Mutating a minibinder against the endo-arabinase of Flavobacterium branchiophilum

Target endo-arabinase: MKKMYLVIILSVLSQIVWAQSYQQEAKAIQKLLETEGKTWRSGDVQAHADCWSIKPYSRIIVSTTEGKTMDIDPYTMLHPPLEWVGKGGSAIHQNYKFNIQKNIAWVSHDEVSTSSDGIKSYSYEIRLLEKIKGKWKLIGQSIHFYQP

Starting binder: MDIPKDYDLHELFVLYNQLLIQKANAPKSDKARRAELRKQIRDLEEHLKKFWGVTVYDHRGDD

The two are predicted to dock like this:
């Protein structure tokens, strides 16, 4: 009887610790994704590049509303044209969904972006991440523009 | 019309999608406007490839 109660209590405590750790990883990933966008908009090229770890399997794909697909060289995230970054604007990330499995994560969210001249765009985002040396890094991205 | 050369990649994607929508909505009888939009789209695709490493695939083929 006492051994059964102890096993139940330890099982509940283990589930609580796991849930707190999962929430901490989700929060760290969300912070990474917001930092990546913020550093791009501010022109901090090195800080933006540090959000990425480009792998042989990395891909960045953009779907438009009119049947065109763009395949972005992932190394553009590390080495953009310096004179054309840092244009400002803002973005709001909404409706986060996380699947975090140890050192791999699959995250989706909606995005409403506003350019520096006030033009809005709308996308569904899939972000692919790996945890490398204790830090989450972007590996790949799929961007799907839509018209609300 | 010339591509705004001071746009970043995100602004270029917004412009590109707007041009595609404008062409899709342009009446087929308005050949001058459709020709202008085709030129702007091609110019933007060239700029995206040259400076941003973007390859564009056309899955609809309605140019």
């Amino acid at each position: 009887m006492k051994k059964m109660y102890l096993v139940i209590i330890l099982s509940v405590l283990s589930q609580i610790v796991w849930a707190q750790s999962y929430q901490q990883e989700a929060k760290a990933i969300q912070k990474l994704l917001e930092t990546e966008g913020k550093t791009w908009r501010s022109g901090d090229v090195q800080a933006h590049a540090d959000c990425w770890s480009i792998k042989p399997y990395s891909r960045i794909i953009v779907s438009t509303t009119e049947g065109k697909t763009m395949d972005i060289d992932p190394y553009t995230m590390l080495h953009p044209p310096l004179e054309w970054v840092g244009k400002g604007g803002s973005a709001i990330h909404q409706n986060y969904k996380f699947n975090i499995q140890k050192n791999i994560a699959w995250v989706s969210h909606d995005e409403v972006s506003t350019s520096s001249d006030g033009i809005k765009s709308y996308s569904y985002e899939i972000r692919l991440l790996e945890k490398i040396k204790g830090k989450w890094k972007l590996i790949g991205q799929s961007i799907h523009f839509y018209q609300p | 019309m010339d591509i705004p050369k001071d746009y970043d990649l995100h602004e270029l994607f917004v412009l590109y999608n707007q041009l595609l929508i404008q062409k899709a909505n342009a009446p087929k009888s308005d050949k001058a406007r459709r020709a202008e939009l085709r030129k702007q789209i091609r110019d933007l695709e060239e700029h995206l490839k040259k400076f941003w490493g973007v390859t564009v695939y056309d899955h609809r083929g309605d140019d």

All structures and binding outcomes below were computed, and none was measured.

1. The first candidate changed binder Asp6 to Asn, Tyr7 to Lys and Tyr16 to His. In the opening loop, Asp6 made a backbone hydrogen bond to target Lys87 and Tyr7 grazed target Trp84 and Asp117; in helix 1, Tyr16 lay against target Thr64, Lys68 and Met70. According to the prediction, it bound about as well as the starting design, which remained the current lead. Lys7 gained a salt bridge to target Asp117 while His16 lost target Thr64, possibly offsetting changes.

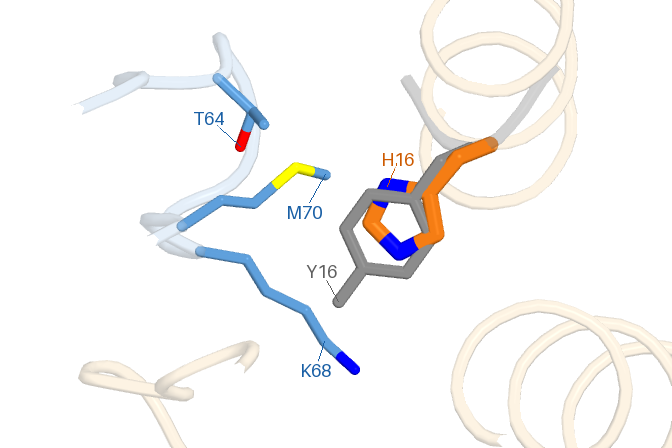
Tyr16 to His beside target Thr64, Lys68 and Met70, with the old side chain gray, the new one orange and target residues blue. Only one of the repeated predictions is pictured each time, with dashes for its possible hydrogen bonds; the text follows the consensus of the predictions, so the two can differ.

2. Tyr7 to Lys was tried alone, replacing the ring that brushed target Trp84 and Asp117. Against the current lead, predicted binding was about the same. The salt bridge to target Asp117 formed again, but ion pairs in water often barely repay the cost of desolvation.

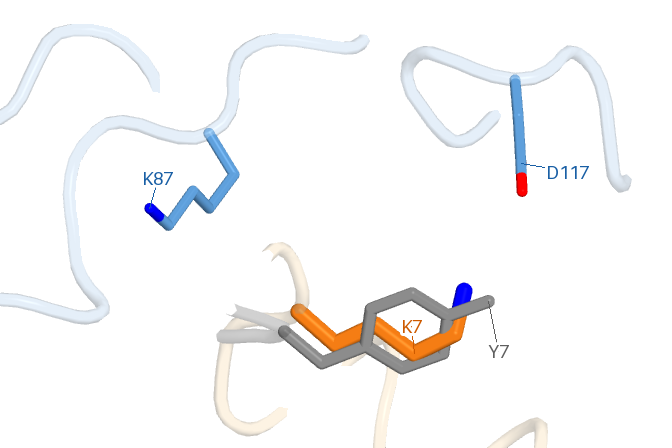
Tyr7 to Lys near target Lys87 and Asp117.

3. Gly53 to Glu altered the loop before the binder's strand, where glycine shared a backbone hydrogen bond with target Asp73. The computed result was a large loss in binding. No reliable pose emerged, so the cause was uncertain; the loop may need glycine's small size or unusual backbone angles, and glutamate might also repel that aspartate.

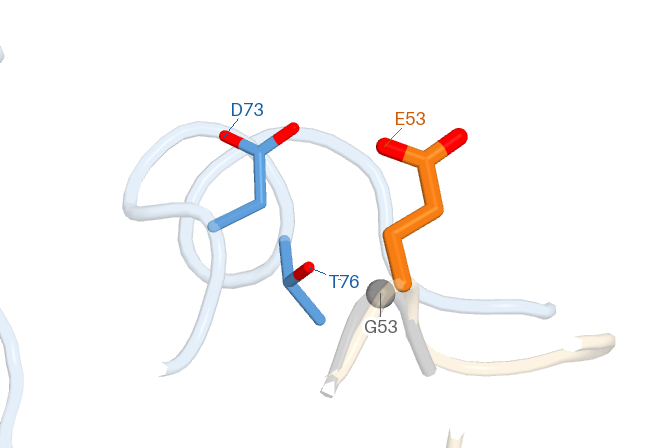
Gly53 to Glu near target Asp73 and Thr76.

4. Phe13 to Leu replaced a helix 1 ring resting against target Val62, Met70, Ile72 and Phe145. The mutation appeared beneficial to predicted binding, and this candidate became the current lead. Leu13 kept target Met70 and Phe145, while binder Val14 gained target Ser121 and Phe145, and binder Asn17 gained target Thr64. A smaller hydrophobic side chain may have let the helix settle more snugly.

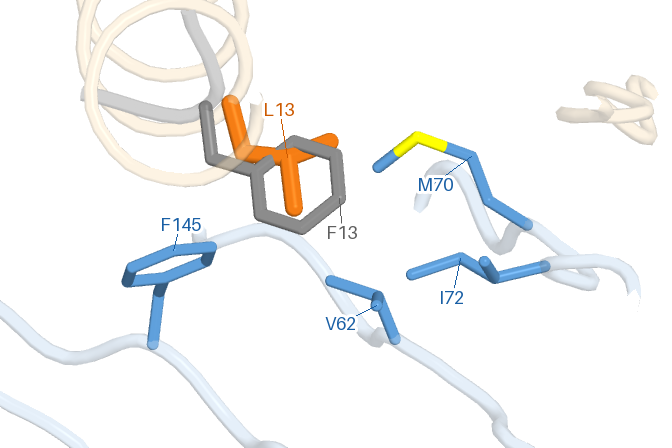
Phe13 to Leu among target Val62, Met70, Ile72 and Phe145.

5. Glu45 to Pro changed a helix 2 residue that formed a salt bridge with target Lys68. The computed verdict was neutral, and Glu45 stayed. Proline made no lasting target contact, suggesting that the bridge contributed little.

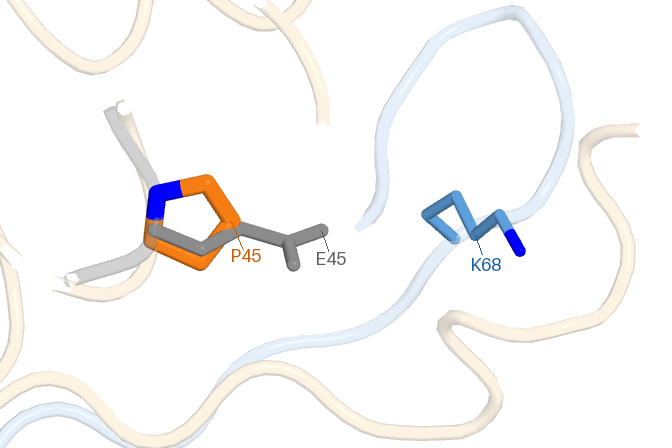
Glu45 to Pro near target Lys68.

6. Trp52 to Phe changed a helix 2 residue that nestled against target Trp40, Pro81 and Trp84 and made a backbone hydrogen bond to target Thr76. The candidate was predicted to bind far worse than the current lead. Phe52 kept most of those partners but lost target Trp40, and binder Phe51 lost target Trp84. The larger indole was probably needed to span this aromatic patch.

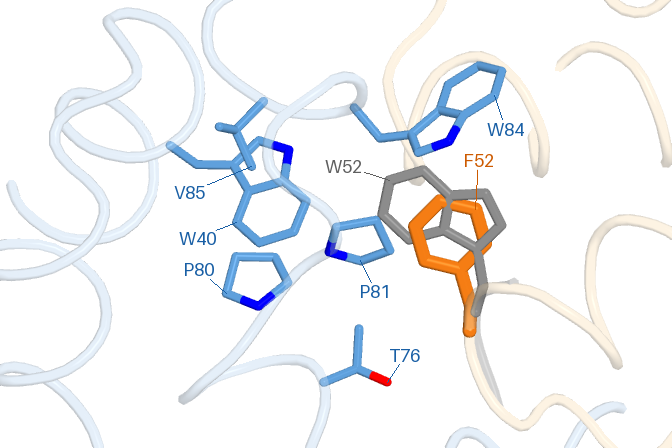
Trp52 to Phe among target Trp40, Thr76, Pro81 and Trp84.

7. Tyr7 to Lys returned, now alongside Leu13, with the tyrosine still skimming target Trp84 and Asp117. Candidate and current lead were modelled as binding about equally. The bridge to target Asp117 reappeared, and binder His10 lost its hydrogen bond to target Ser113, with no evident net effect.

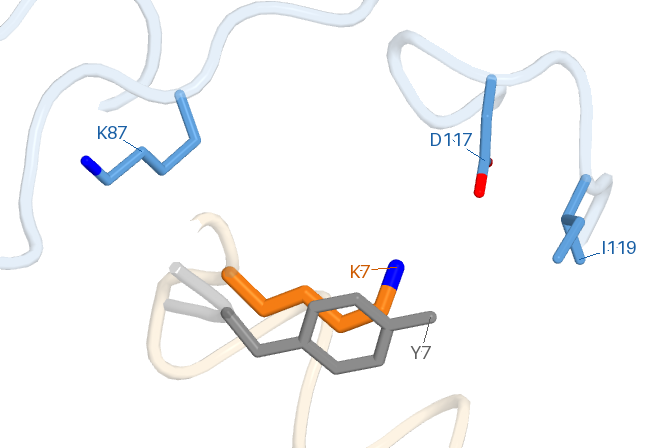
Tyr7 to Lys near target Lys87, Asp117 and Ile119.

8. Asp6 to Asn removed a loop charge that now only grazed target Trp84 and Lys87. The predicted result was parity with the current lead. Asn6 leaned on target Lys87, and the charge seemed dispensable.

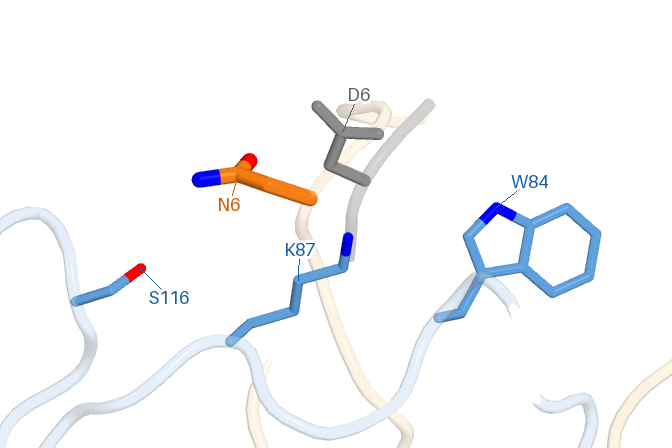
Asp6 to Asn near target Trp84, Lys87 and Ser116.

9. This candidate combined Tyr7 to His, Leu9 to Asn and Leu20 to His. Tyr7 was peripheral, while in helix 1 Leu9 touched target Ile72 and Leu20 touched target Thr64, Glu66 and Lys68. The set appeared highly detrimental to predicted binding. Asn9 traded target Ile72 for Trp40, and His20 lost target Thr64. Placing polar groups where leucines had packed may have been costly, though no mutation was isolated.

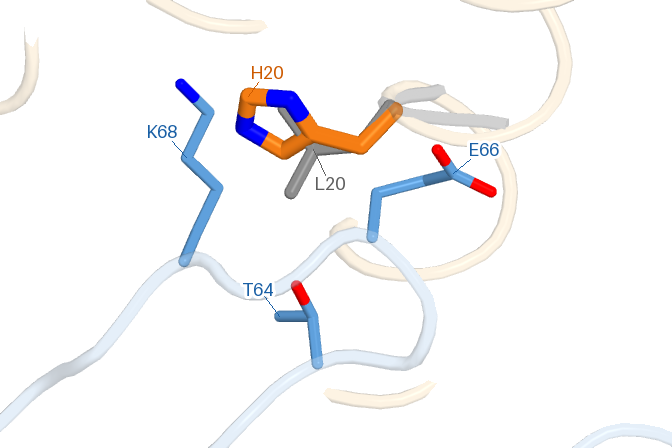
Leu20 to His beside target Thr64, Glu66 and Lys68.

10. Leu9 to Ile and Leu20 to Gly revisited those leucines, together with Tyr57 to Leu in the strand, where tyrosine lay along target Thr69, Met70 and Asp71. The modelled verdict was neutral, so none was kept. Ile9 held target Ile72 and added Trp40, Gly20 made almost no contact, and Leu57 retained the backbone hydrogen bond to target Thr69. Unless the changes compensated for each other, neither the Leu20 side chain nor the Tyr57 ring was essential.

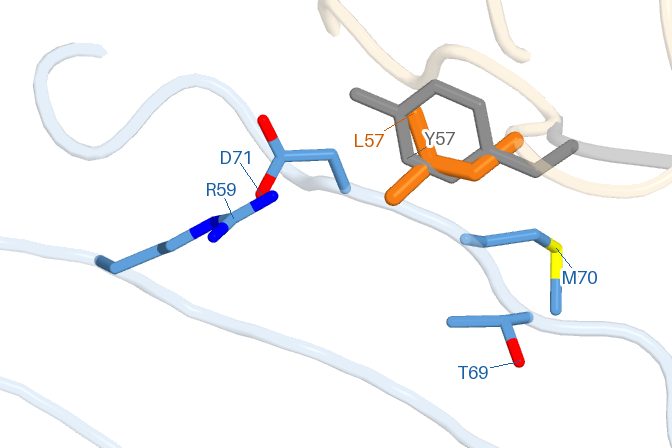
Tyr57 to Leu beside target Arg59, Thr69, Met70 and Asp71.

11. Phe51 to Asn replaced a helix 2 ring lying against target Trp84. According to the prediction, binding was much like that of the current lead. Asn51 still touched that tryptophan, so an aromatic ring seemed optional here.

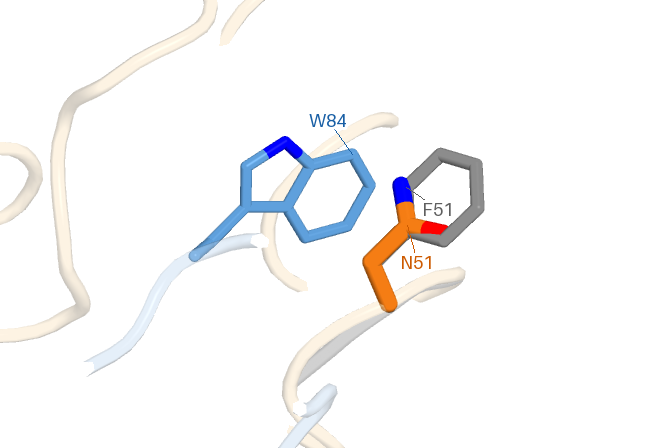
Phe51 to Asn beside target Trp84.

12. Ile21 to Arg, Phe51 to Met and Thr55 to Ile came together. Ile21 in helix 1 touched target Thr65, Glu66 and Gln147, Phe51 touched target Trp84, and Thr55 in the strand paired its backbone with target Asp71. Against the current lead, predicted binding was far weaker. Those contacts all survived, and Arg21 added a salt bridge to target Glu66, so the contacts did not explain the loss.

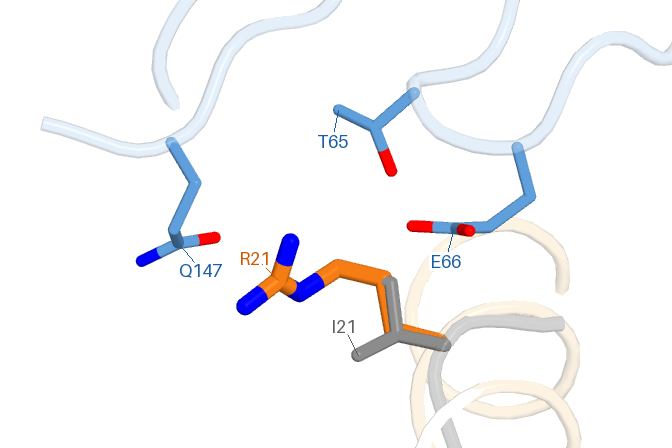
Ile21 to Arg beside target Thr65, Glu66 and Gln147.

13. Val54 to Ile enlarged a strand residue resting on target Met70. The computed result was a large loss in binding. Ile54 also reached target Ile72, but binder Leu9 lost that residue, binder Phe51 lost target Trp84, and binder Trp52 lost its hydrogen bond to target Thr76. One extra carbon probably displaced neighbours in a tightly filled space.

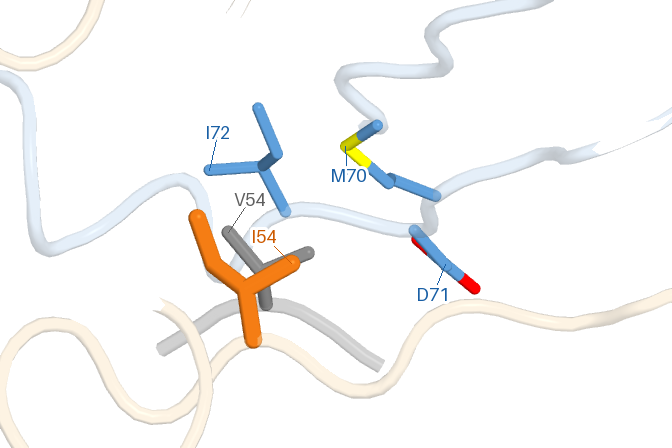
Val54 to Ile beside target Met70, Asp71 and Ile72.

14. Asp6 to Asn, Tyr7 to Lys and Tyr16 to His were combined again, now with Leu13. Both loop residues had only glancing contacts, and Tyr16 touched target Thr64 and Met70. The trio appeared beneficial to predicted binding, and all three entered the current lead. Lys7 bridged to target Asp117, His16 kept target Met70, and binder Asn17 and Trp52 gained packing against target Thr65 and Val85, respectively. Each loop mutation had been neutral alone, pointing to His16 or the combination. The same trio had been neutral with Phe13, so its benefit apparently depended on Leu13, one helical turn from His16.

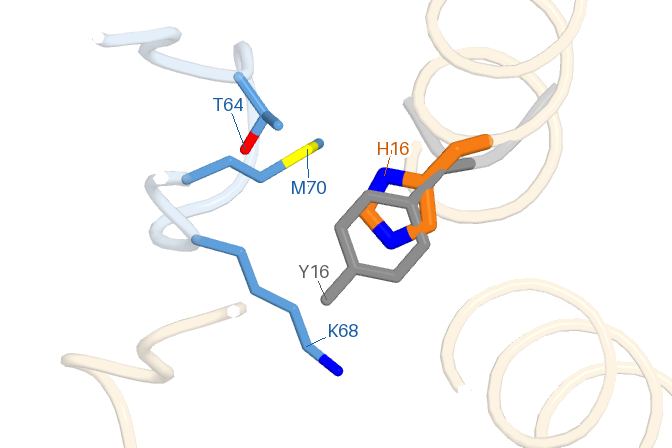
Tyr16 to His near target Thr64, Lys68 and Met70.

15. Gln18 to Asn, Leu20 to Pro and Ile21 to Met all fell in helix 1. Gln18 grazed target Ile119, Leu20 touched target Thr64, Glu66 and Lys68, and Ile21 touched target Glu66 and Gln147. The computed verdict was a large loss. Pro20 kept only target Glu66, although Met21 added target Thr65. Since glycine had been tolerated at position 20, helix distortion by proline was a likelier cause than lost packing, but the other mutations could not be excluded.

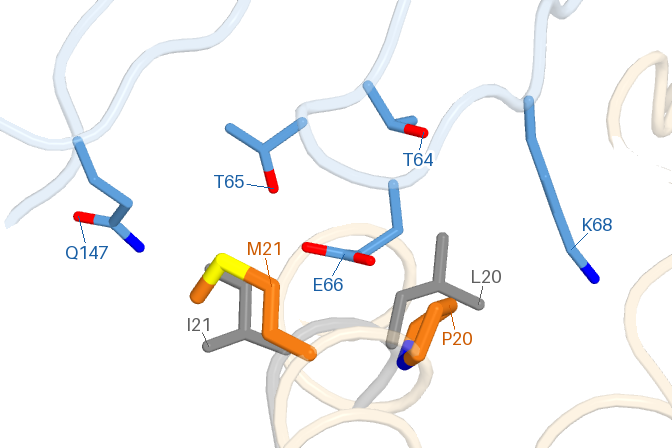
Ile21 to Met and Leu20 to Pro near target Thr64, Thr65, Glu66, Lys68 and Gln147.

16. Lys5 to Arg changed a loop residue with a backbone hydrogen bond to target Trp84. The candidate was predicted to bind like the current lead, which stayed. Arg5 kept the bond and added packing against the same tryptophan, apparently worth little.

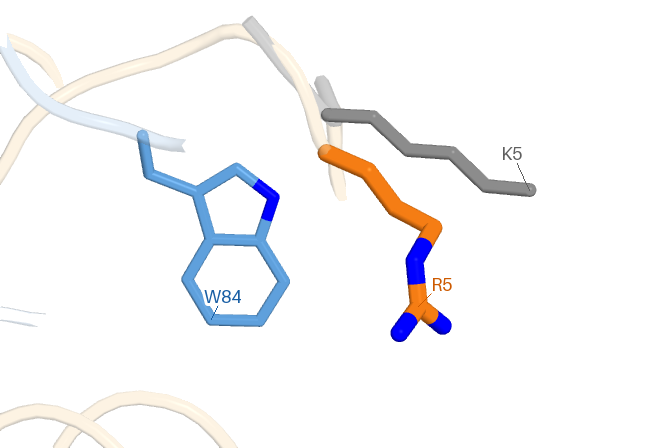
Lys5 to Arg beside target Trp84.

17. Asp63 to Glu lengthened the binder's last residue, which had no persistent target contact. Against the current lead, modelled binding was about the same. Glu63 found no stable partner either, as might be expected of a loose tail.

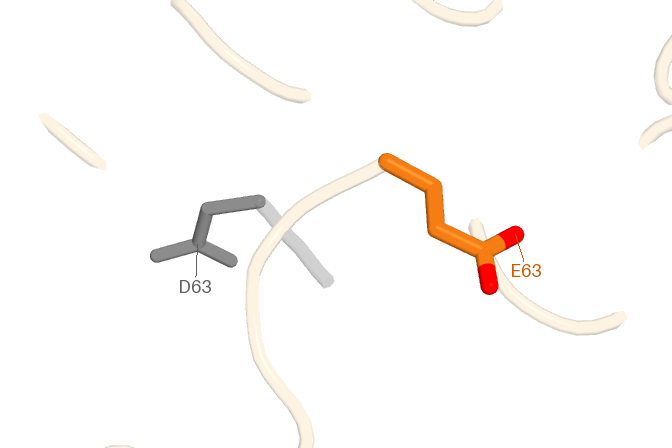
Asp63 to Glu, with the old binder laid onto the new pose and no target residue near enough to draw.

18. This candidate changed Asp8 to Arg, Asn17 to His and Ala24 to Ile. Loop residue Asp8 hydrogen-bonded to target Trp40; in helix 1, Asn17 hydrogen-bonded to the backbone and side chain of target Thr65, and Ala24 grazed target Glu66. The predicted result was a large loss in binding. Without a trustworthy pose, disruption of those hydrogen bonds was only a plausible explanation.

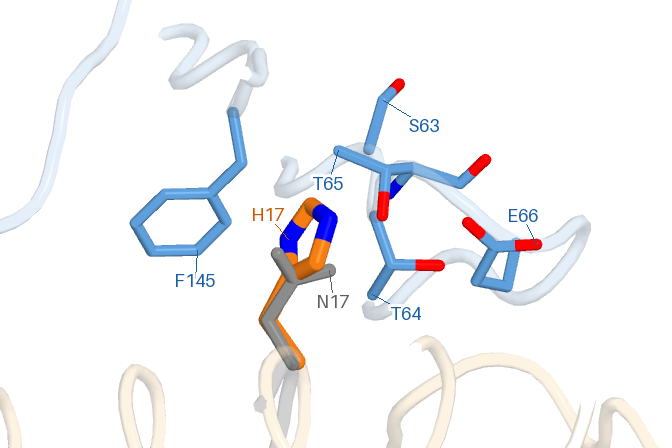
Asn17 to His, laid onto the earlier design's pose, near target Thr64, Thr65, Glu66 and Phe145.

19. Lys5 to Val and Asn6 to Trp were joined by Thr55 to Phe. Lys5 and Thr55 made backbone hydrogen bonds to target Trp84 and Asp71, respectively, and Asn6 brushed target Lys87. The set appeared strongly detrimental to predicted binding. The candidate could not be placed reliably; the new bulky rings may have clashed, but no single mutation could be blamed.

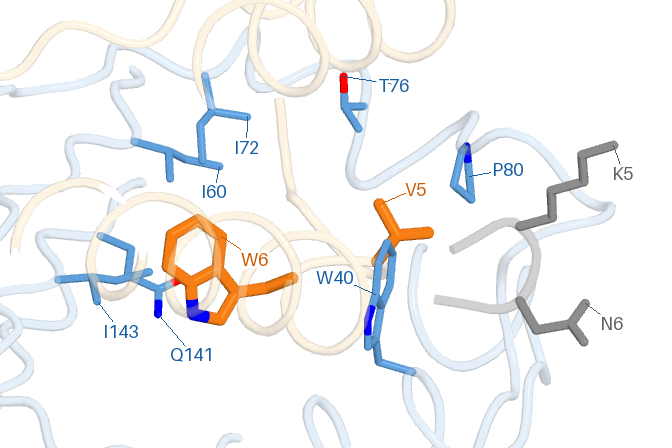
Asn6 to Trp and Lys5 to Val, laid onto the earlier design's pose, with target residues including Trp40, Ile72, Thr76 and Pro80.

The best design was candidate 14, carrying Phe13 to Leu, Asp6 to Asn, Tyr7 to Lys and Tyr16 to His. It was predicted to bind far better than the starting design.

Final binder: MDIPKNKDLHELLVLHNQLLIQKANAPKSDKARRAELRKQIRDLEEHLKKFWGVTVYDHRGDD

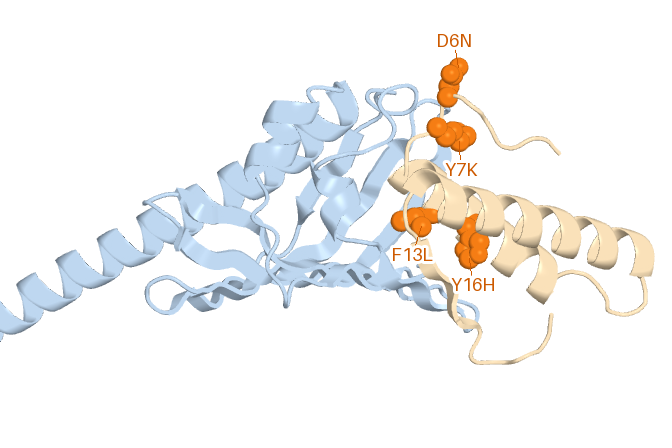
The whole final complex, with the target pale blue, the binder pale orange and side chains that differ from the start as orange spheres.

Overall, the predictions favored hydrophobic side chains of well-matched size: binder Leu13 against target Met70 and Phe145, binder Val54 against target Met70 and Ile72, and binder Trp52 across target Trp40, Pro81 and Trp84. They favored Gly53 leading into a strand whose backbone paired with target Asp71 and Thr69, and His16 with Asn6 and Lys7 once Leu13 was present. Less directly, they supported a hydrophobic residue at binder position 9 and keeping Asp8 and Asn17 as hydrogen-bond partners for target Trp40 and Thr65.

The predictions disfavored shrinking binder Trp52 or enlarging Gly53 or Val54. Proline within helix 1 and larger hydrophobic residues at position 55 were suspect, though seen only in combinations. Binder positions 45, 51, 57 and 63 tolerated change, and a salt bridge added at position 7 or removed at position 45 made little predicted difference on its own.